The target is a hemerythrin-like domain-containing protein from Bacillales.

Target sequence: MSGPSLRKLEAHRSIHHGAFVEAKRLTELLETLYTDGRYEHAAEVADALAEHWEKRIIAHAEAEEEGFYREKAEERKELSETIAQLKRDHDMMRTLIAEIRQRLSEQIDREVLTRFHALLHINRIHSADEEALLF

Starting binder: MTLRERIRDELLKAVDDAQAKAEELLKEYRAYMEKTYGKEKSAKIVQYVIDNVRVVFKLKKVRILVALQ

In silico complex, binder last:
Amino acid sequence: MSGPSLRKLEAHRSIHHGAFVEAKRLTELLETLYTDGRYEHAAEVADALAEHWEKRIIAHAEAEEEGFYREKAEERKELSETIAQLKRDHDMMRTLIAEIRQRLSEQIDREVLTRFHALLHINRIHSADEEALLF
Amino acid sequence: MTLRERIRDELLKAVDDAQAKAEELLKEYRAYMEKTYGKEKSAKIVQYVIDNVRVVFKLKKVRILVALQ
């Protein structure tokens, strides 16, 4: 991998890592608050965490679909199935966030936390695959 | 008001003041991007940057609220 390509990969990894670490820390805080019965604070953290997913992580994913993924599929047609699988990961994340928002409109519960944990795992696997297969 | 509550309130105000300054800079950023690339080409990227900055401040405030309760 040449210098410019390696720097592009490293920048992409840094963005993924930073967003993931922040989501993980807030999910851990949310778990502590919820387990301690601090539901009003938990709801505030959950709202902020959901916005982090919506505006920083999923917005990045949408930009990837509109540009980077389209370009890669045109350059290397053998990657079309891989790109479809990576888009599927984004669909799962969008679905989970929508479910979180629906539940938060009523009240925070364990099912909100379960979905935030699922998002962390999906995002970790997705980022590793994207970095390994498209760079 | 307790010392803890006073520290919390002062930190939240400091974050709010910083966000206000950042919002002013974001207006300048939008103007620069629109002048350089046109409104249509810059709209999505400018909104993405603005949203990211606002979420960062929201996260800081939530952490302060929880830490100093």

All structures and outcomes here were predicted by computer, and none was confirmed by experiment.

Round 1 made Val55Leu and Val56Ala in the binder's second helix. Val55 lay against the target's Glu51, His52, Lys55 and Arg56, while Val56 grazed Arg56. Predicted affinity was lower, so the starting binder remained the current lead. No reliable pose emerged, but leucine may have crowded the closely surrounded position 55.

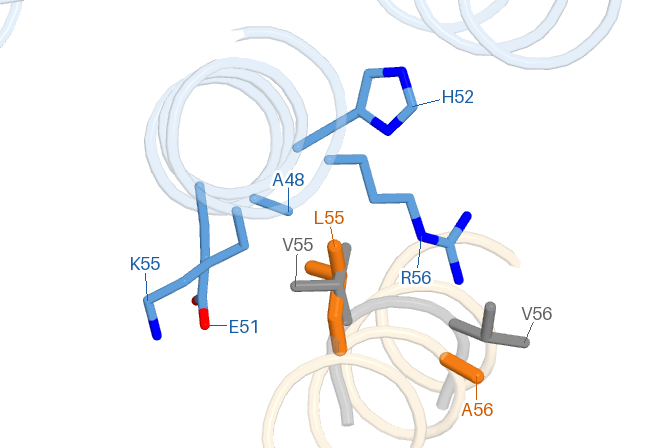
Val55Leu and Val56Ala (old side chains gray, new orange) with target Glu51, His52, Lys55 and Arg56 (blue). Dashes in these pictures mark polar contacts in a single prediction; the text goes by what most predictions agree on, which may be fewer bonds.

Round 2 paired Asn52Ser with Val66Ala. Asn52 hydrogen-bonded to target Arg56 and the Lys55 backbone, and Val66 touched target Leu29 and Leu33. The pair was predicted to be harmless but was not kept. Ser52 lost those hydrogen bonds, perhaps offset by a new one from Ala66's backbone to target Arg38.

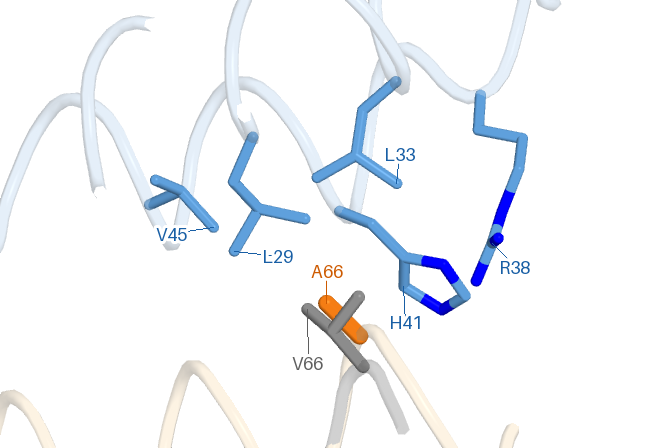
Val66Ala with target Leu29, Leu33 and Arg38.

Round 3 tried Asp51Glu and Val62Leu, where Asp51 formed a salt bridge with target Lys55 and Val62 rested on target Val45. Computed binding went down sharply. The variant could not be placed with confidence, leaving it unclear which longer side chain was responsible.

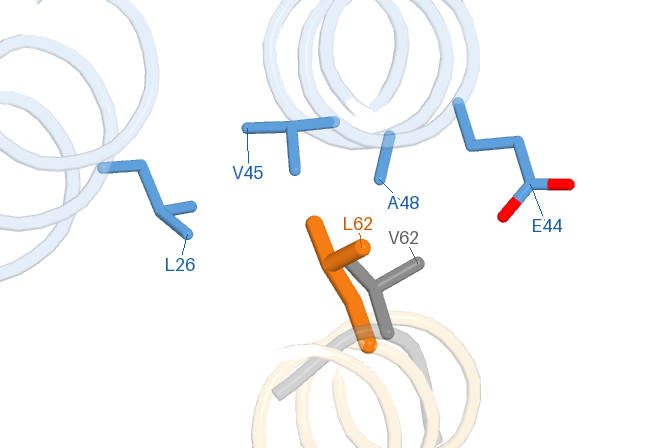
Val62Leu, overlaid on the earlier pose, with target Glu44, Val45 and Ala48.

In round 4, Leu59Val shortened a side chain touching target Leu26 and Ala48, and Gln69Asn shortened a loop residue touching target His41. The substitutions were predicted to be harmful. Either might have fallen short of its partners, though there was no dependable pose to check.

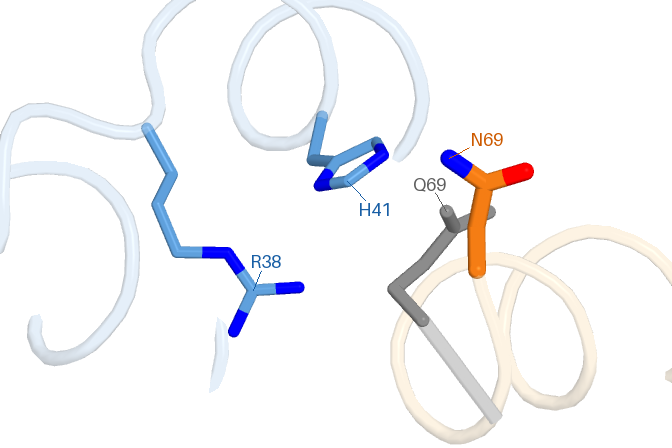
Gln69Asn, overlaid on the earlier pose, with target Arg38 and His41.

Round 5 combined Val56Ala and Leu65Arg, at residues that only brushed target Arg56 and Glu44, respectively. Predicted affinity was higher, and this became the current lead. Arg65 formed a salt bridge with Glu44, and binder Val66 gained contact with target His41 and a backbone hydrogen bond to target Arg38. Pairing a long cation with the glutamate probably helped, although neither substitution was tested alone.

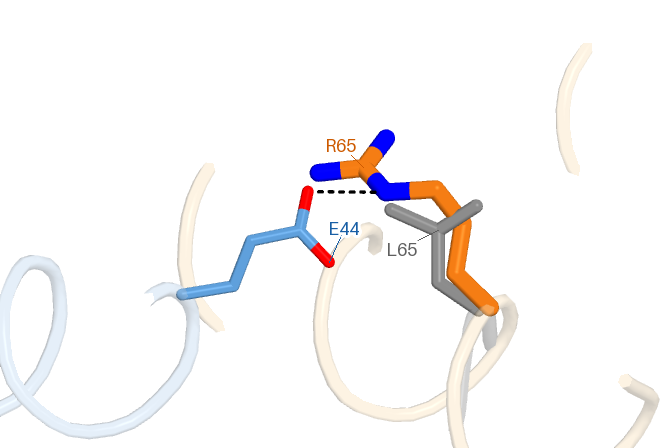
Leu65Arg with target Glu44.

Round 6 made Lys44Arg, at a salt bridge to target Glu66, and Val55Tyr, amid target Glu51, His52, Lys55 and Arg56. Computed binding went down. Arg44 kept the bridge, but Tyr55 traded Lys55 and Arg56 for target Ala48, and binder Tyr48, Asn52 and Lys58 all lost packing. The large ring plausibly displaced the helix.

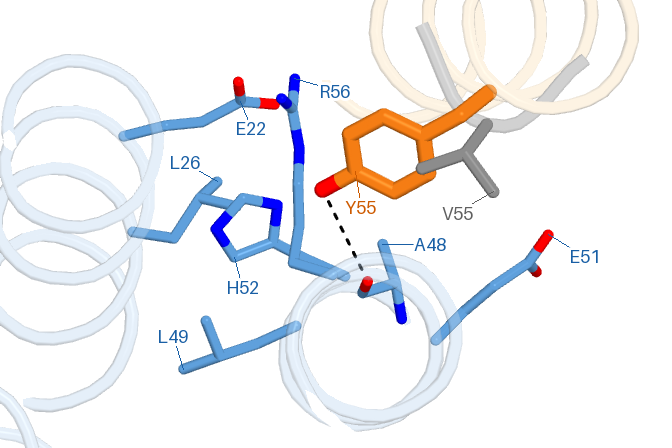
Val55Tyr with target Ala48, Glu51, His52 and Arg56.

Round 7 tested Ala56Leu and Val62Ala. Ala56 skimmed target Arg56, and Val62 sat on target Val45. Predicted affinity was much lower. Leu56 now leaned on Arg56, while Ala62 touched target Glu44 instead of Val45. With round 3, this suggested that position 62 needs a side chain of valine's size.

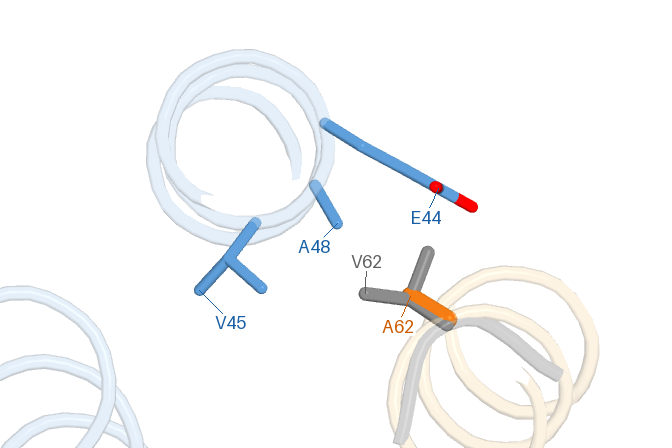
Val62Ala with target Glu44, Val45 and Ala48.

Round 8 brought Leu59Ile and Val66Met. Leu59 contacted target Glu22, Leu26 and Ala48, and Val66 contacted target Leu29, Leu33, His41 and Arg38. Computed binding went up, and both were carried forward. Ile59 exchanged Ala48 for target His52, while Met66 lost the Arg38 hydrogen bond but reached target Glu44 and Val45. Better nonpolar packing at either site could account for the gain.

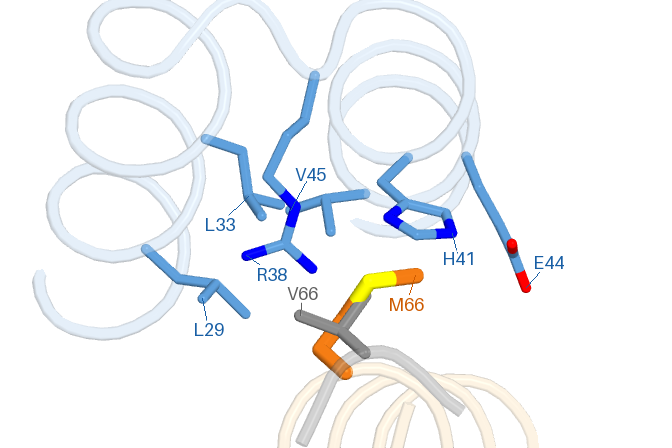
Val66Met with target Leu29, Leu33, His41, Glu44 and Val45.

Round 9 made Arg63Tyr, where arginine lay against the like-charged target Arg25, and Met66Arg, on the patch around target Leu29 and Leu33. The combination was predicted to be harmful. Tyr63 met target Arg25 and Leu26, but Arg66 retained only Leu29 and approached target Arg38. Lost packing and charge repulsion were the likely costs.

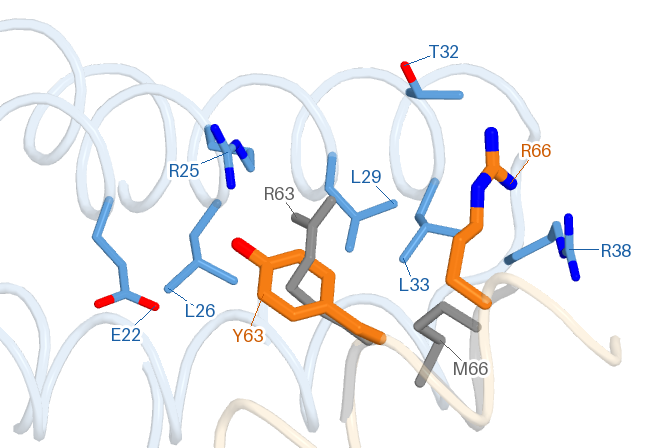
Met66Arg and Arg63Tyr with target Arg25, Leu26, Leu29 and Arg38.

In round 10, Ile59Tyr altered the contact with target Glu22, Leu26 and His52, and Arg65Asn replaced the salt-bridge partner of target Glu44. Computed binding fell steeply. The pose was too uncertain to interpret, though crowding at 59 and the missing charge at 65 were both plausible causes.

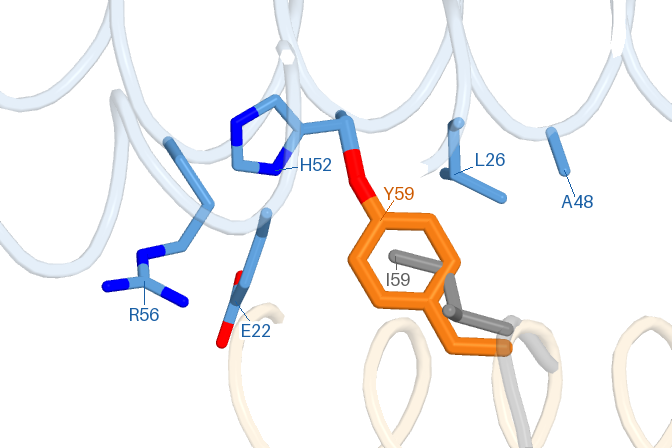
Ile59Tyr with target Glu22, Leu26 and His52.

Round 11 joined Asn52Trp to Lys58Tyr. Asn52 hydrogen-bonded to target Arg56, and Lys58 bridged target Asp47 and Glu51. Predicted affinity was far lower, with no trustworthy pose. Putting a bulky neutral ring beside those carboxylates may have been the problem.

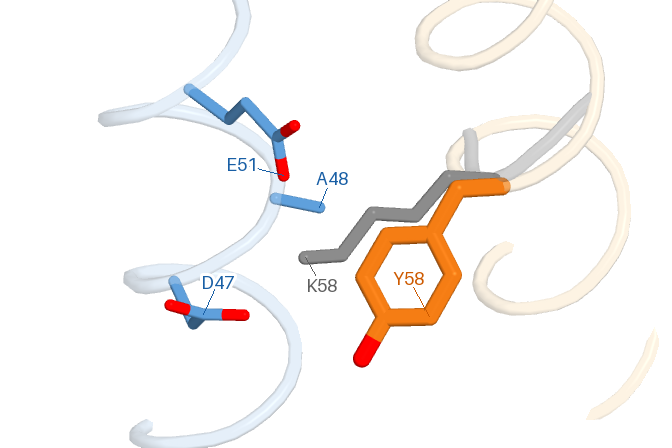
Lys58Tyr, overlaid on the earlier pose, with target Asp47, Ala48 and Glu51.

Round 12 tried Ala56Asp, at the fringe of target Arg56, and Ile59Met, against target Glu22, Leu26 and His52. The pair was predicted to be very harmful. Yet Asp56 gained a salt bridge with Arg56 and Met59 kept the same neighbours, so the contacts did not explain the loss.

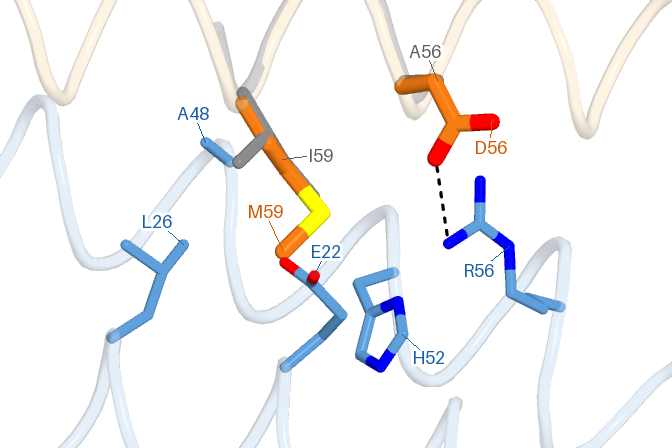
Ile59Met and Ala56Asp with target Glu22, Leu26, His52 and Arg56.

Round 13 made Ala56Glu and Arg63Asp, where the old residues grazed target Arg56 and lay on target Arg25, respectively. Computed binding held steady, and the current lead stayed. Each acid formed a salt bridge with its arginine, but binder Ile59 left target His52 and binder Met66 left target Leu29, possibly cancelling any benefit.

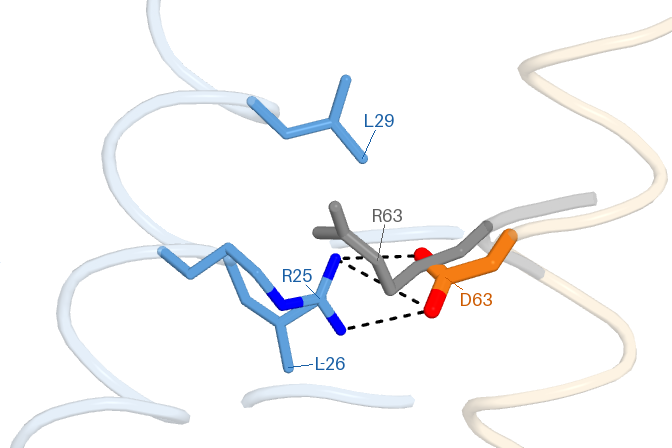
Arg63Asp with target Arg25, Leu26 and Leu29.

Round 14 combined Asn52Gln, at the hydrogen bond to target Arg56, with Ile59Met, against target Glu22, Leu26 and His52. Predicted affinity was lower. Both residues kept their contacts, offering no explanation. Since round 12 shared Met59, its flexible chain may have suited the site less than branched isoleucine.

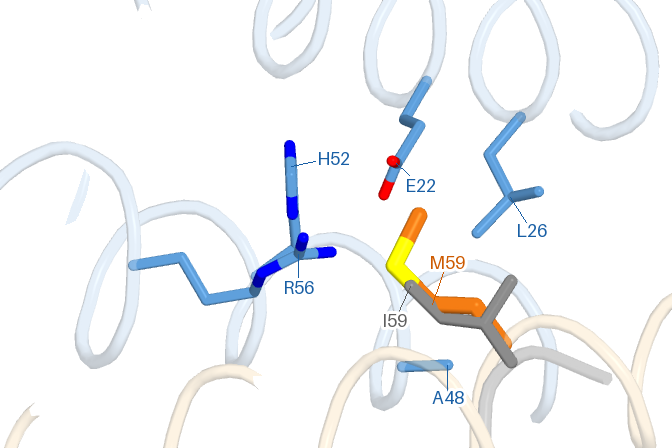
Ile59Met with target Glu22, Leu26 and His52.

Round 15 introduced Tyr48Phe, Asn52Trp and Met66Val. Tyr48 touched target Ala59, Asn52 bonded to target Arg56, and Met66 covered target Leu29, Leu33, His41, Glu44 and Val45. The set was predicted to be helpful and became the current lead. Phe48 added target Arg56 and His60, and Trp52 lay against Arg56, hydrogen-bonding to it through the backbone. Val66 kept Leu33 and His41 and recovered its bond to target Arg38. Aromatic packing around Arg56 may have contributed, and Trp52's presence here pointed to Lys58Tyr as the liability in round 11.

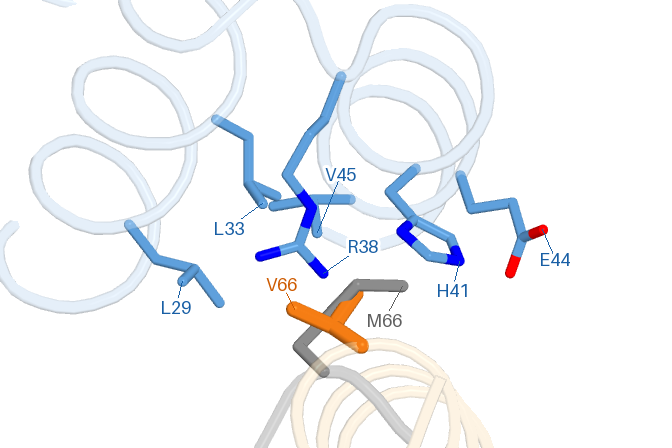
Met66Val with target Leu29, Leu33, Arg38 and His41.

Round 16 tested Ile59Lys, Arg63Met and Val66Met. Ile59 touched target Glu22 and Leu26, Arg63 brushed target Arg25 and Leu26, and Val66 met target Leu33, Arg38 and His41. Computed binding dropped greatly. Lys59 bridged to Glu22 and hydrogen-bonded to target His52, and both methionines reached target Leu29, but binder Phe48 and Trp52 lost contacts around target Arg56. Partly burying a lysine may have cost more than its new bonds repaid.

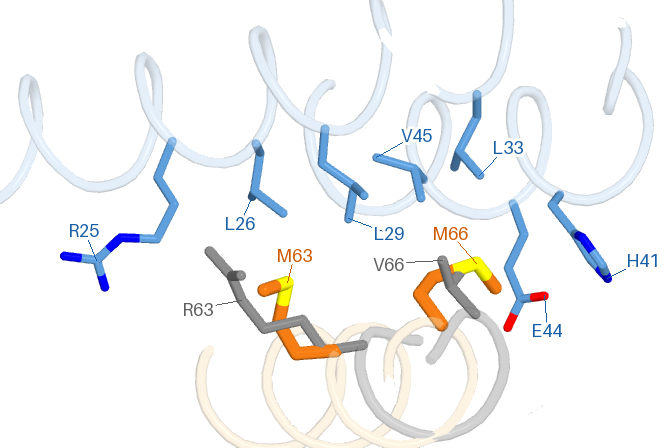
Val66Met and Arg63Met with target Arg25, Leu29, Leu33 and His41.

Round 17 made Lys58His, Ile59Leu and Val66Asp. Lys58 bridged target Asp47 and Glu51, Ile59 touched target Glu22 and Leu26, and Val66 rested on target Leu33 and His41. Predicted affinity was much lower, and no pose was reliable. Earlier leads had carried Leu59, making the lost lysine charge or an aspartate on a nonpolar patch likelier causes.

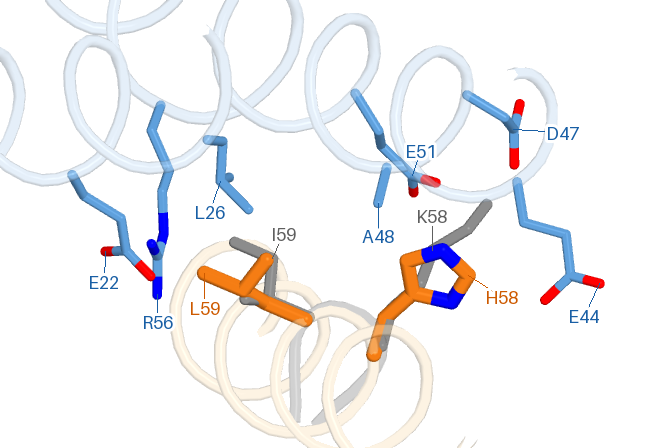
Lys58His and Ile59Leu, overlaid on the earlier pose, with target Glu22, Leu26, Asp47 and Glu51.

In round 18, Trp52Tyr and Ala56Gly changed one residue pressed against target Arg56 and another that scarcely reached it. They were predicted to be harmless but were not adopted. The contacts persisted, suggesting that either aromatic ring could serve at 52.

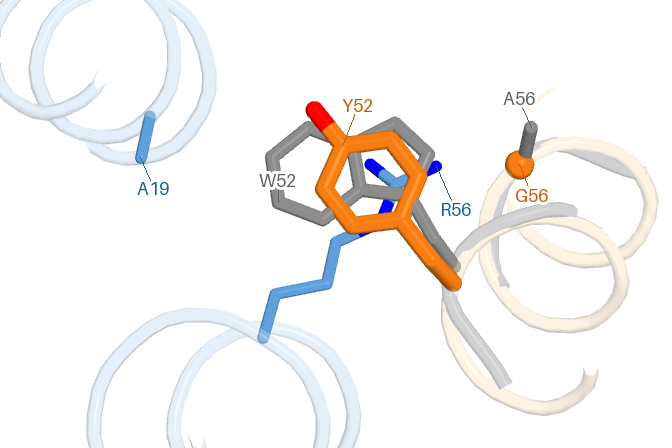
Trp52Tyr and Ala56Gly with target Ala19 and Arg56.

Round 19 combined Lys44Asn, Phe48Trp and Lys58His. Lys44 paired with target Glu66, Phe48 touched target Arg56, Ala59 and His60, and Lys58 bridged target Asp47 and Glu51. Computed binding was about the same, so the current lead stood. Asn44 made no lasting contact, Trp48 touched His60 and hydrogen-bonded to the Arg56 backbone, and His58 touched Asp47 and hydrogen-bonded to Glu51. The salt bridges thus appeared replaceable, shifting suspicion for round 17 toward Asp66.

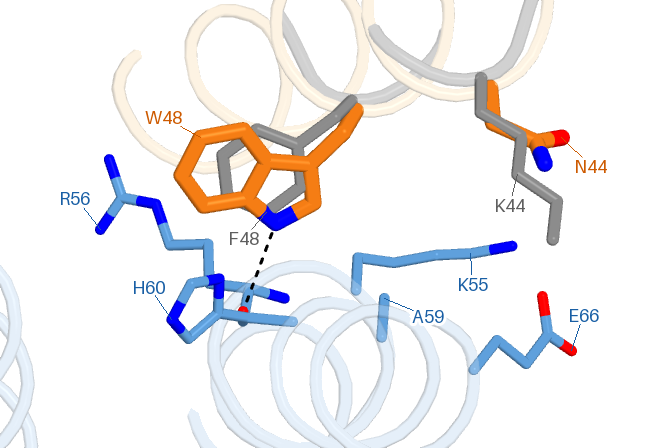
Phe48Trp and Lys44Asn with target Arg56, Ala59, His60 and Glu66.

The best design came from round 15. It differed from the start by Tyr48Phe, Asn52Trp, Val56Ala, Leu59Ile and Leu65Arg, with a confidently modelled interface and far higher predicted affinity.

Final binder: MTLRERIRDELLKAVDDAQAKAEELLKEYRAYMEKTYGKEKSAKIVQFVIDWVRVAFKIKKVRIRVALQ

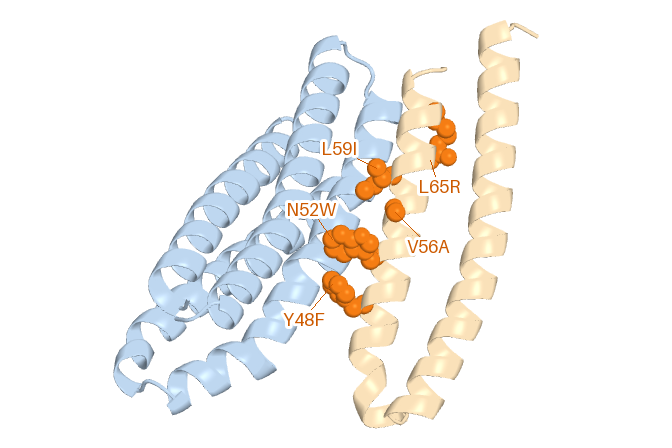
The final complex, with the target pale blue, the binder pale orange and side chains that differ from the start as orange spheres.

The predictions favored a binder helix with compact, branched nonpolar residues at its centre: Val55 against target Glu51 and His52, Ile59 against target Glu22 and Leu26, and Val62 against target Val45. At one end they favored aromatic residues at 48 and 52 around target Arg56. At the other they favored Arg65 facing target Glu44, and valine or methionine at 66 on target Leu33 and His41. Position 58 suited lysine or histidine beside target Asp47 and Glu51, while 56 could stay small.

Because substitutions always came together, individual preferences remained inferences. The predictions argued against enlarging 55, resizing 62, tyrosine at 58, a charge at 66, and valine, methionine, tyrosine or lysine at 59. Extra salt bridges brought no predicted gain when the central packing was altered along with them.